# Side-chain replacements in a nanobody against a pyridoxamine 5'-phosphate oxidase domain protein

A site that mixes exposed aromatic and aliphatic side chains with hydroxyls, charges and open backbone poses a double problem: a binder has to cover the nonpolar surface while compensating any polar group it takes out of water. The target here, a pyridoxamine 5'-phosphate oxidase N-terminal domain-containing protein from Alphaproteobacteria, presents such a site to a 122-residue nanobody. All structures and binding effects are model predictions, and experiments might show otherwise.

Target sequence: MSKRDPFRPVDAEARALARDLIDHATYAALAVIEQGHPSVSRIAFATDPGGAPLSLISDLSSHTTALEAQPDCALLVGEPSDRGDPLTHPRLTLQATACFIPRDSAEHPALRAHYLKQRPKAKLYIDFGDFRLVRFDVRLALLNGGFGRAYKLTAADLTMAP

Starting nanobody sequence: EVQVVESGGGLVQPGGSLRLSCAASGFTVPISRRYVGWYRQAPGNQHERVAIINPSGGTEYPDSVKGRFTISRDNAKNTGYLQMNSLKSEDTAVYYCATLVLQEDGLIRPYWGQGTQVTVSS

Predicted starting complex, target first:
Amino acid sequence: MSKRDPFRPVDAEARALARDLIDHATYAALAVIEQGHPSVSRIAFATDPGGAPLSLISDLSSHTTALEAQPDCALLVGEPSDRGDPLTHPRLTLQATACFIPRDSAEHPALRAHYLKQRPKAKLYIDFGDFRLVRFDVRLALLNGGFGRAYKLTAADLTMAP
Amino acid sequence: EVQVVESGGGLVQPGGSLRLSCAASGFTVPISRRYVGWYRQAPGNQHERVAIINPSGGTEYPDSVKGRFTISRDNAKNTGYLQMNSLKSEDTAVYYCATLVLQEDGLIRPYWGQGTQVTVSS
């Protein structure tokens, strides 16, 4: 029975590691469906006040067009360090749906302020008409803790407070 | 290697006009990744964006200058322009041109000029 399940039971260490990977990421790899095919790009990465993934992307970037056509996507956070085998370094895949934040929404001012606290250089361009805040609604997270430790986390596992 | 140089500032009476120029050189990035922006700063104030033209030619202005200022660019000359009409004393500031480059990671890298003084006074 356990031989067919590659995932370990989720515990407090797994939840803490996943939270840490999200909270410390400054960029992510974004996987989208572009004209029926997978495509990957890098995006700036931050969180909203509740800890959900948040980014700022331009309408002029191909990944933005792709997300408008098909909002289901994935994010990878946790870059390998320069030392050791990178395939043992912790990383987190977030399977998500992109939700663009309208500029006239009630929540936009607070999200803008919170994003700029994390990414202050974005003040130069965050208000350009072609840039939009996007929140990612996570359905499922796959944590590789390194050294054979694999976990399947729910969205609730990512919102646990310390 | 990359240079951005403003010109065209000066002293003008209220109701007058000025045309600012922004000569850009040394860029290898295609026009599809470049914005031209005009910003201004009066003493004691933060920078205010007064115009932007995006790579597709779309333009944006704050309410304070809308209808009076027009941004344009000549891609063959690598030169951006800000036409300022119906000038008011509150338009007095140092005006900065920026060429803004959209990077692959979605970030903007600015290249600033030195600034040109615009003074609107009787």

Numbering is sequential along each chain and follows no antibody scheme. In the starting model, nanobody Y35, R49, I52 and L100 gather around F128 in a target loop. Nanobody Y39, P110 and W112 meet the target's helical L124, and CDR3 extends toward the target strand residues R42, A44 and S58. Each candidate carries one or more replacements in the nanobody and is compared with the parent sequence, meaning the best design up to that point.

## G106D

G106D, in CDR3, gives a large predicted gain. The glycine only grazes target Y125 and F131. The aspartate lies against target I57 and S58 and forms hydrogen bonds with the S58 backbone and with target S61 and H63. A carboxylate can accept hydrogen bonds from several directions, so this cluster of donors probably repays the cost of removing it from water. The candidate becomes the parent sequence.

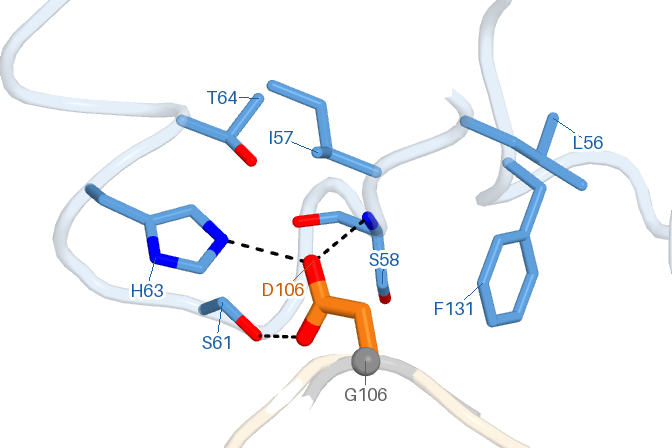
G106D near target I57, S58, S61 and H63, with the old side chain gray, the new one orange and target residues blue. Here and below, any dashes link polar atoms that lie close in one sampled model; the text goes by what most predictions agree on, which may be fewer bonds.

## Y35I

Y35I, in CDR1, is predicted to impair binding severely. The tyrosine rests against target F128 and D130 and hydrogen bonds to D130. Isoleucine is shorter and has neither ring nor hydroxyl, which plausibly accounts for the loss. The model cannot place this candidate reliably, however, so its contacts are unknown. Y35 stays.

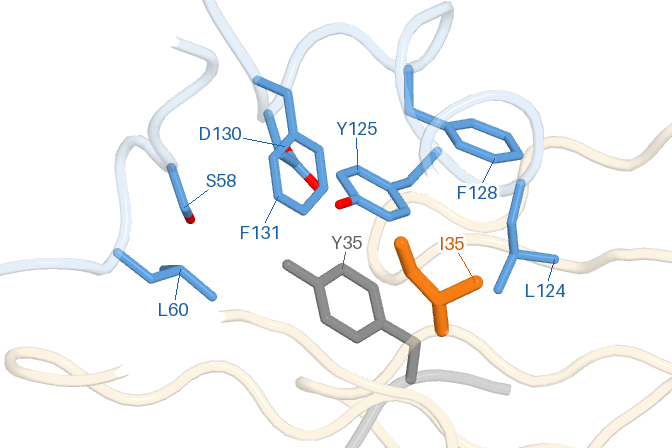
Y35I, with target F128, D130 and F131 among the surrounding residues.

## L100M

With L100M, in CDR3, predicted binding is essentially unchanged. Methionine keeps the leucine's contact with target F128 and also reaches target L124, while nanobody Y39 loses its contact with that same residue. One nonpolar contact appears to be traded for another, and the replacement is not carried forward here.

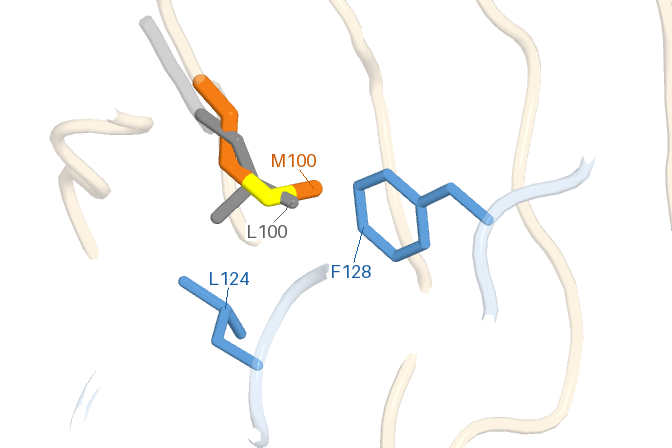
L100M beside target L124 and F128.

## N54L/P110A

The pair N54L/P110A is computed to be favorable. In CDR2, leucine settles against target D130, which the asparagine only brushes. In CDR3, alanine retains little of the proline's contact with target L124, and nanobody Y39 also leaves that residue. Closer coverage of the target loop may help, as may freeing the CDR3 backbone from proline, but the effects cannot be separated. Both replacements join G106D in the parent sequence.

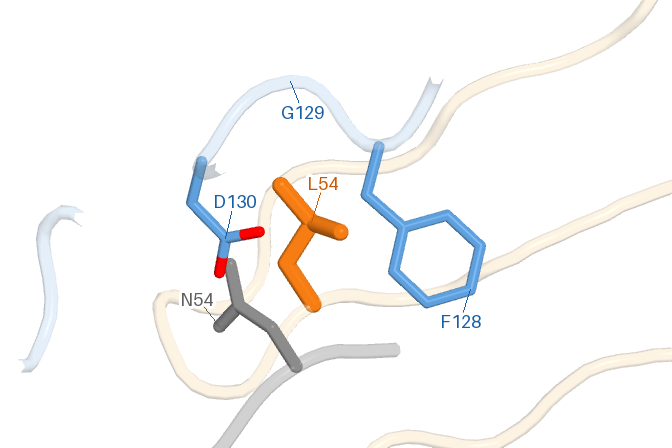
N54L alongside target F128, G129 and D130.

## I108T

A large predicted loss follows from I108T, in CDR3. Isoleucine sits against the rings of target Y125 and F131, whereas the smaller, more polar threonine holds no lasting contact. Nanobody L107 now meets those rings and nanobody Y35 reaches F131, but nanobody D106 loses its contact with target I57 and its hydrogen bonds to target S58 and S61. This suggests that I108 both covers aromatic surface and holds its loop in position. The isoleucine is kept.

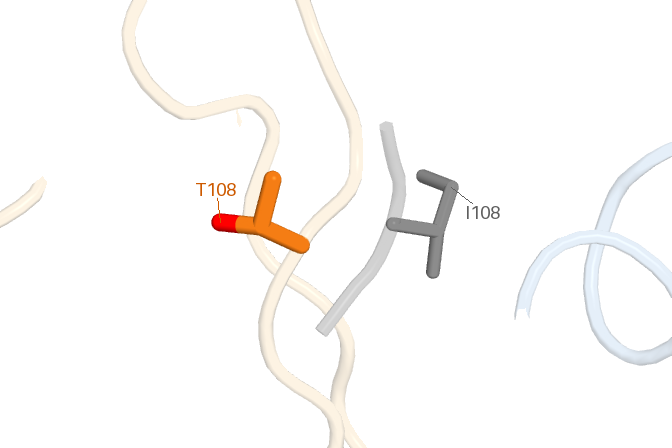
I108T, with the old binder laid onto the new pose and no target residue near enough to be drawn.

## L100M/I108K

The L100M/I108K candidate is less likely to bind, by the model. Methionine touches target L124 and F128, as leucine does in the current parent sequence. Lysine fails to maintain the contacts with target Y125 and F131, and nanobody D106 again lets go of target I57, S58 and S61.

Nanobody E104 gains a hydrogen bond to the target R42 backbone and nanobody D105 meets target I57, apparently without making up the difference. Since L100M alone is neutral in an earlier background, the charged residue at 108 is the likelier cause. Neither replacement is adopted.

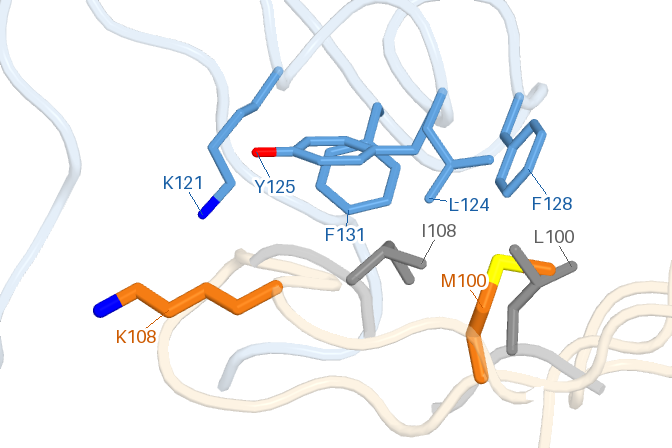
L100M/I108K with target K121, L124, Y125, F128 and F131.

## D106S

D106S is computed to be strongly unfavorable. Serine gives up the aspartate's hydrogen bonds to target S58, S61 and H63 and bonds to the target R42 backbone instead. The backbone of nanobody D105 takes over target S61, and nanobody Y35 gains contact with target F131. A short, neutral hydroxyl seems unable to span the donors that the carboxylate engages, and D106 remains.

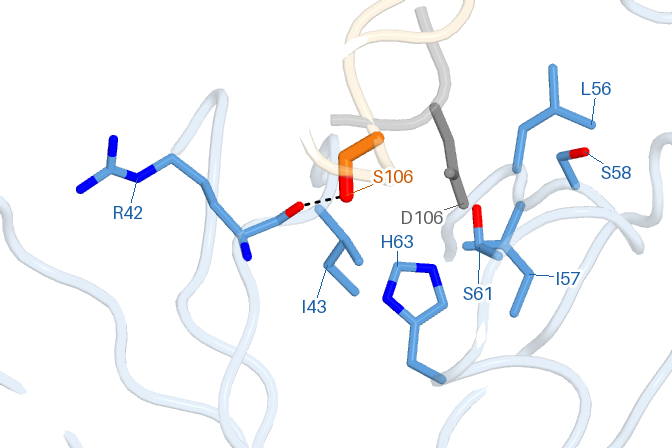
D106S among target R42, S58, S61 and H63.

## L100M/D105G

L100M/D105G is predicted to improve binding. Nanobody D105 has no persistent partner in the parent sequence, while glycine there forms backbone-to-backbone hydrogen bonds with target R42 and A44. Methionine preserves the contacts with target L124 and F128. Elsewhere, nanobody I108 gains target L124, and nanobody L54 moves off target D130.

Glycine's conformational freedom may let CDR3 lie along the target strand, and it also removes a charge next to nanobody D106. The earlier neutral result for L100M points toward D105G as the main contributor, although D105G is not tested alone. Both replacements enter the parent sequence.

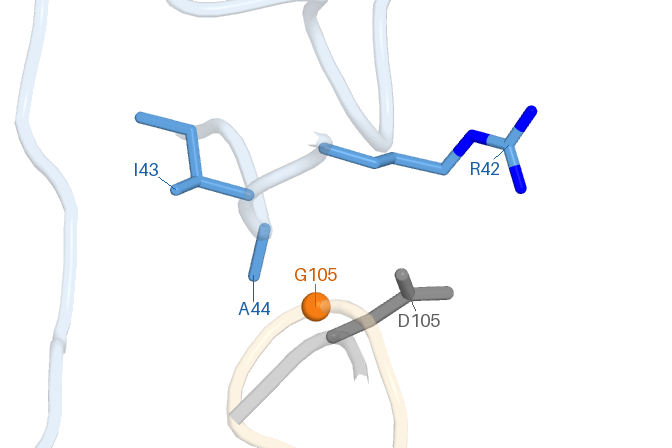
D105G next to target R42, I43 and A44.

## I52W/L102Q

Together, I52W/L102Q produce a large predicted loss. Tryptophan in CDR2 still touches target F128, but nanobody R49 no longer does, and nanobody L54 comes against target F128 and D130. In CDR3, glutamine keeps the leucine's contact with target L60 and hydrogen bonds to target S58 and S61, yet gives up target F131. The bond from nanobody G105 to target A44 also disappears.

Crowding by the indole, reduced nonpolar coverage or both could be responsible. New hydrogen bonds evidently do not ensure a better prediction, and the pair is set aside.

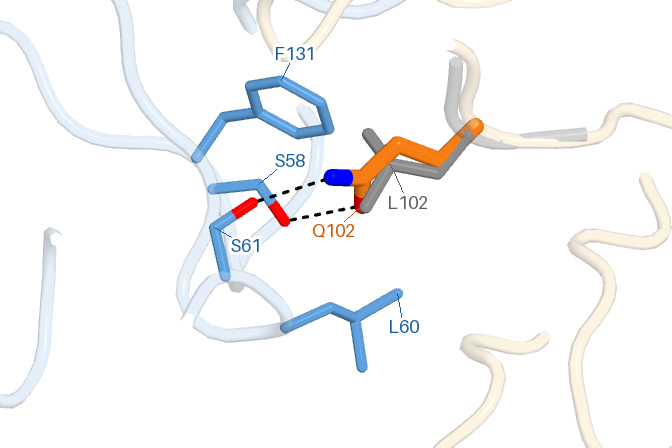
L102Q with target S58, L60, S61 and F131.

## L107V

L107V, in CDR3, makes no appreciable difference to predicted binding. Leucine only skims target A44, R119 and Y125, and valine makes firmer contact with Y125. That contact brings no evident benefit, perhaps because the position is peripheral to the interface. The parent sequence keeps L107.

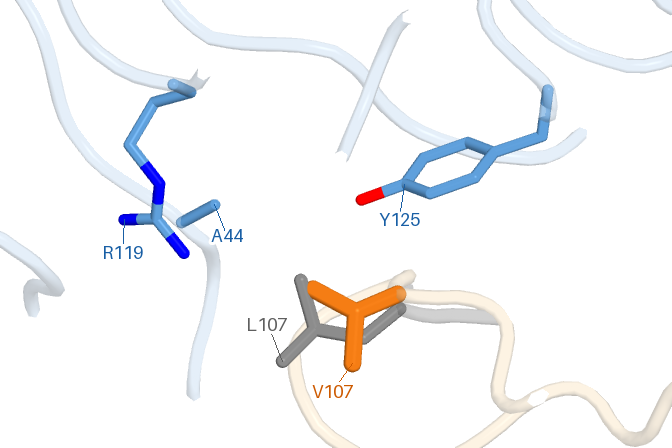
L107V near target A44, R119 and Y125.

## D106T

By the model, D106T makes the nanobody much less likely to bind. Threonine leans on target I43 and makes none of the aspartate's hydrogen bonds to target S58, S61 and H63. Nanobody G105 exchanges its bond to target A44 for one to S61, and nanobody I108 loses target L124. As with serine, a hydroxyl appears to be a poor substitute for the carboxylate, and the loop's contacts shift around it. D106 is retained.

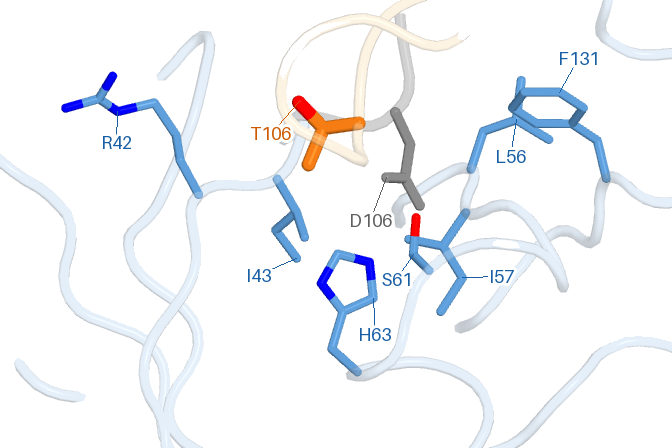
D106T amid target I43, I57, S61 and H63.

## L107I

The computed effect of L107I is neutral. Isoleucine has only a glancing contact with target Y125, in place of leucine's faint contacts with target A44, R119 and Y125. Together with the valine result, this suggests that the shape of an aliphatic side chain matters little here. The parent sequence is unchanged.

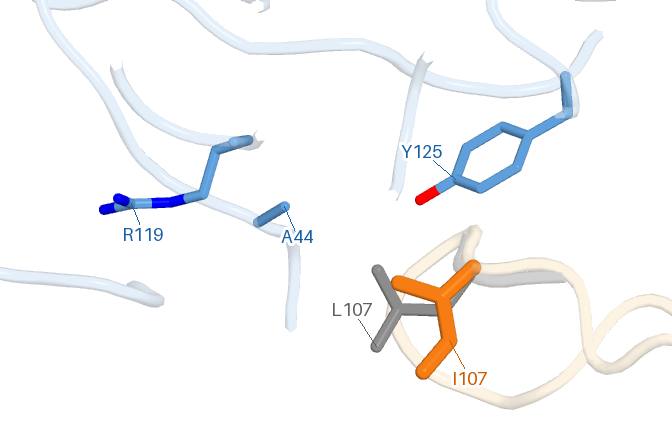
L107I beside target A44, R119 and Y125.

## I52V/M100R

I52V/M100R is computed to be highly unfavorable. In the parent sequence both positions touch target F128, and the methionine also covers target L124. The candidate has no dependable modelled pose, so any explanation rests on chemistry alone. Valine shortens a side chain that meets the phenyl ring, and arginine brings a charge to a nonpolar patch. Either could contribute, and neither is kept.

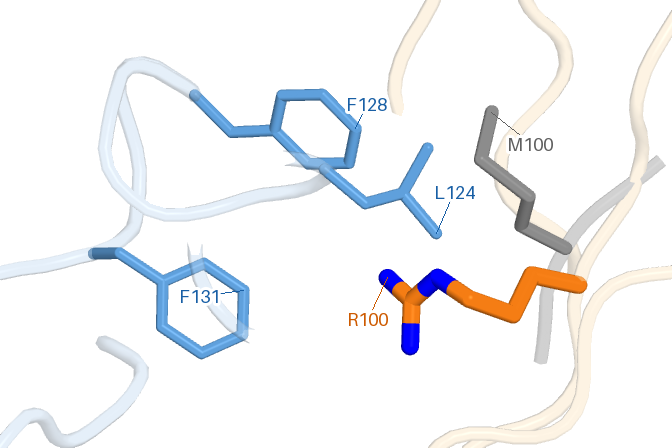
M100R with target L124, F128 and F131, the variant being laid onto the earlier design's pose.

## G105Q/D106Y

The double replacement G105Q/D106Y is predicted to impair binding greatly. Glutamine loses the glycine's pairing with target R42 and A44, and its backbone bonds to target S61. Tyrosine lies against target R42 and I43 and abandons the aspartate's hydrogen bonds. Nanobody L102 also loses target F131, and nanobody I108 loses target L124. The larger side chains probably disturb the fit of CDR3, though their shares are unresolved. G105 and D106 stay.

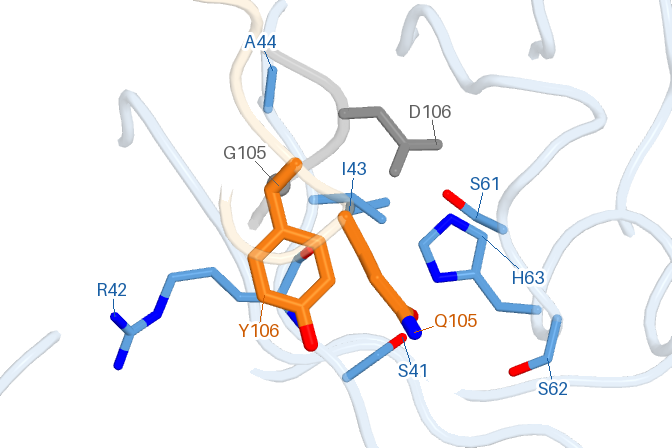
G105Q/D106Y with target R42, I43, A44, S61 and H63.

## P55A/M100L

P55A/M100L leaves predicted binding about level. Alanine in CDR2 keeps only a trace of the proline's contact with target L60, while leucine covers target L124 and F128 as methionine does. Nanobody L54 gains target F128 and D130, and the nanobody S56 backbone bonds to D130. Meanwhile, CDR3 loses the links from its L102, G105 and I108 to target F131, A44 and L124, respectively. The changes in the two loops may cancel, and the parent sequence stands.

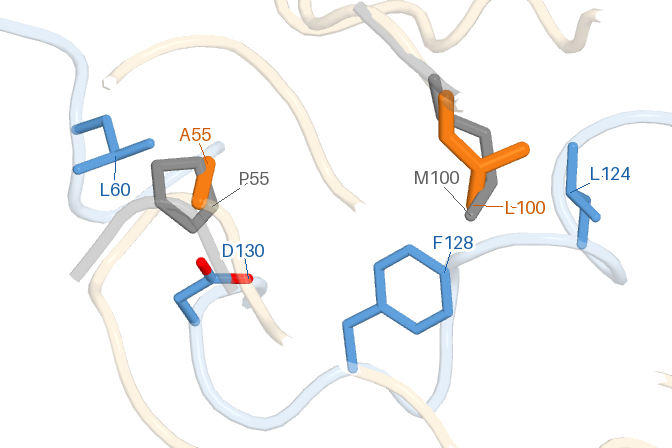
P55A/M100L with target L60, L124, F128 and D130.

## M100L/D106N

For M100L/D106N, the result is a predicted loss. Leucine again preserves the contacts at position 100. Asparagine keeps the hydrogen bonds to target S58, S61 and H63 and the contact with target I57, though it fits less closely against S58, and nanobody I108 loses target L124.

Because leucine and methionine appear interchangeable in other candidates, D106N is the more probable cause. A neutral amide is generally a weaker acceptor than a carboxylate, and keeping the network in weaker form would explain a milder loss than with serine or threonine. The pair is not adopted.

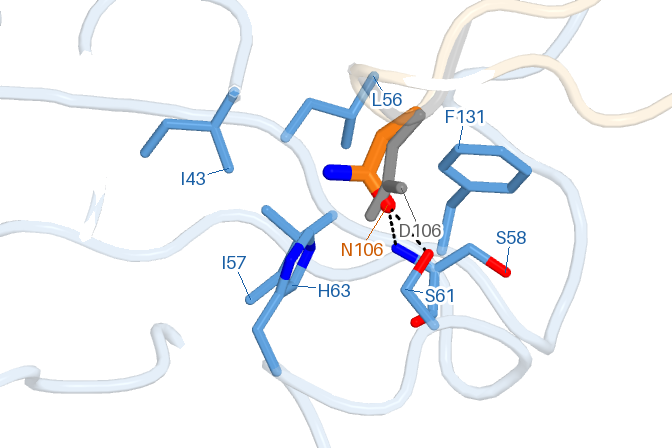
D106N near target I57, S58, S61 and H63.

## Y35R

Y35R carries a large predicted loss. Arginine still touches target F128 and forms a salt bridge with target D130 in place of the tyrosine's hydrogen bond, so the contacts do not readily explain the outcome. Considered with Y35I, it suggests that a rigid aromatic ring with a polar tip suits this position better than an aliphatic or flexible charged side chain. Y35 is retained.

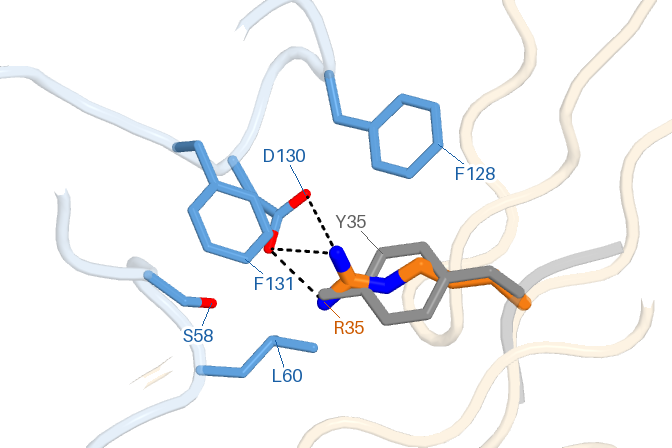
Y35R alongside target F128, D130 and F131.

## The resulting design and what the predictions favor

The best design in the series is N54L/L100M/D105G/G106D/P110A. It shows a large predicted gain over the starting nanobody, and its interface is modelled with confidence.

Final nanobody sequence: EVQVVESGGGLVQPGGSLRLSCAASGFTVPISRRYVGWYRQAPGNQHERVAIILPSGGTEYPDSVKGRFTISRDNAKNTGYLQMNSLKSEDTAVYYCATMVLQEGDLIRAYWGQGTQVTVSS

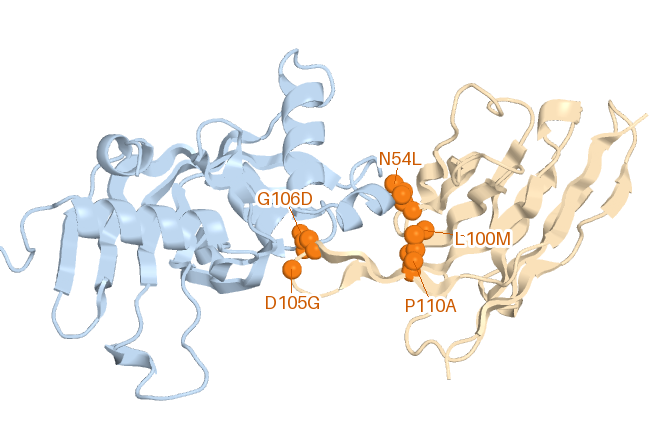
The whole final complex, with the target pale blue, the nanobody pale orange and the side chains that differ from the start as orange spheres.

On the polar side of the site, the predictions favor aspartate at nanobody position 106, accepting hydrogen bonds from the target S58 backbone and from target S61 and H63. They also appear to favor glycine at nanobody position 105, where the main chain pairs with target R42 and A44.

On the nonpolar side, they favor tyrosine at nanobody position 35, against target F128 and D130, and isoleucine at 108, against target L124, Y125 and F131. Nanobody I52, L102 and either leucine or methionine at 100 complete this surface, although the evidence for 52 and 102 comes only from paired replacements. Nanobody position 107 tolerates leucine, valine or isoleucine, and L54 and A110 are supported only as a pair.

The predictions disfavor serine or threonine at nanobody position 106, and probably asparagine and tyrosine as well. They also weigh against exchanging Y35 for isoleucine or arginine, and against candidates that put polar or charged side chains at 100, 102 or 108, even when a new hydrogen bond or salt bridge appears in return.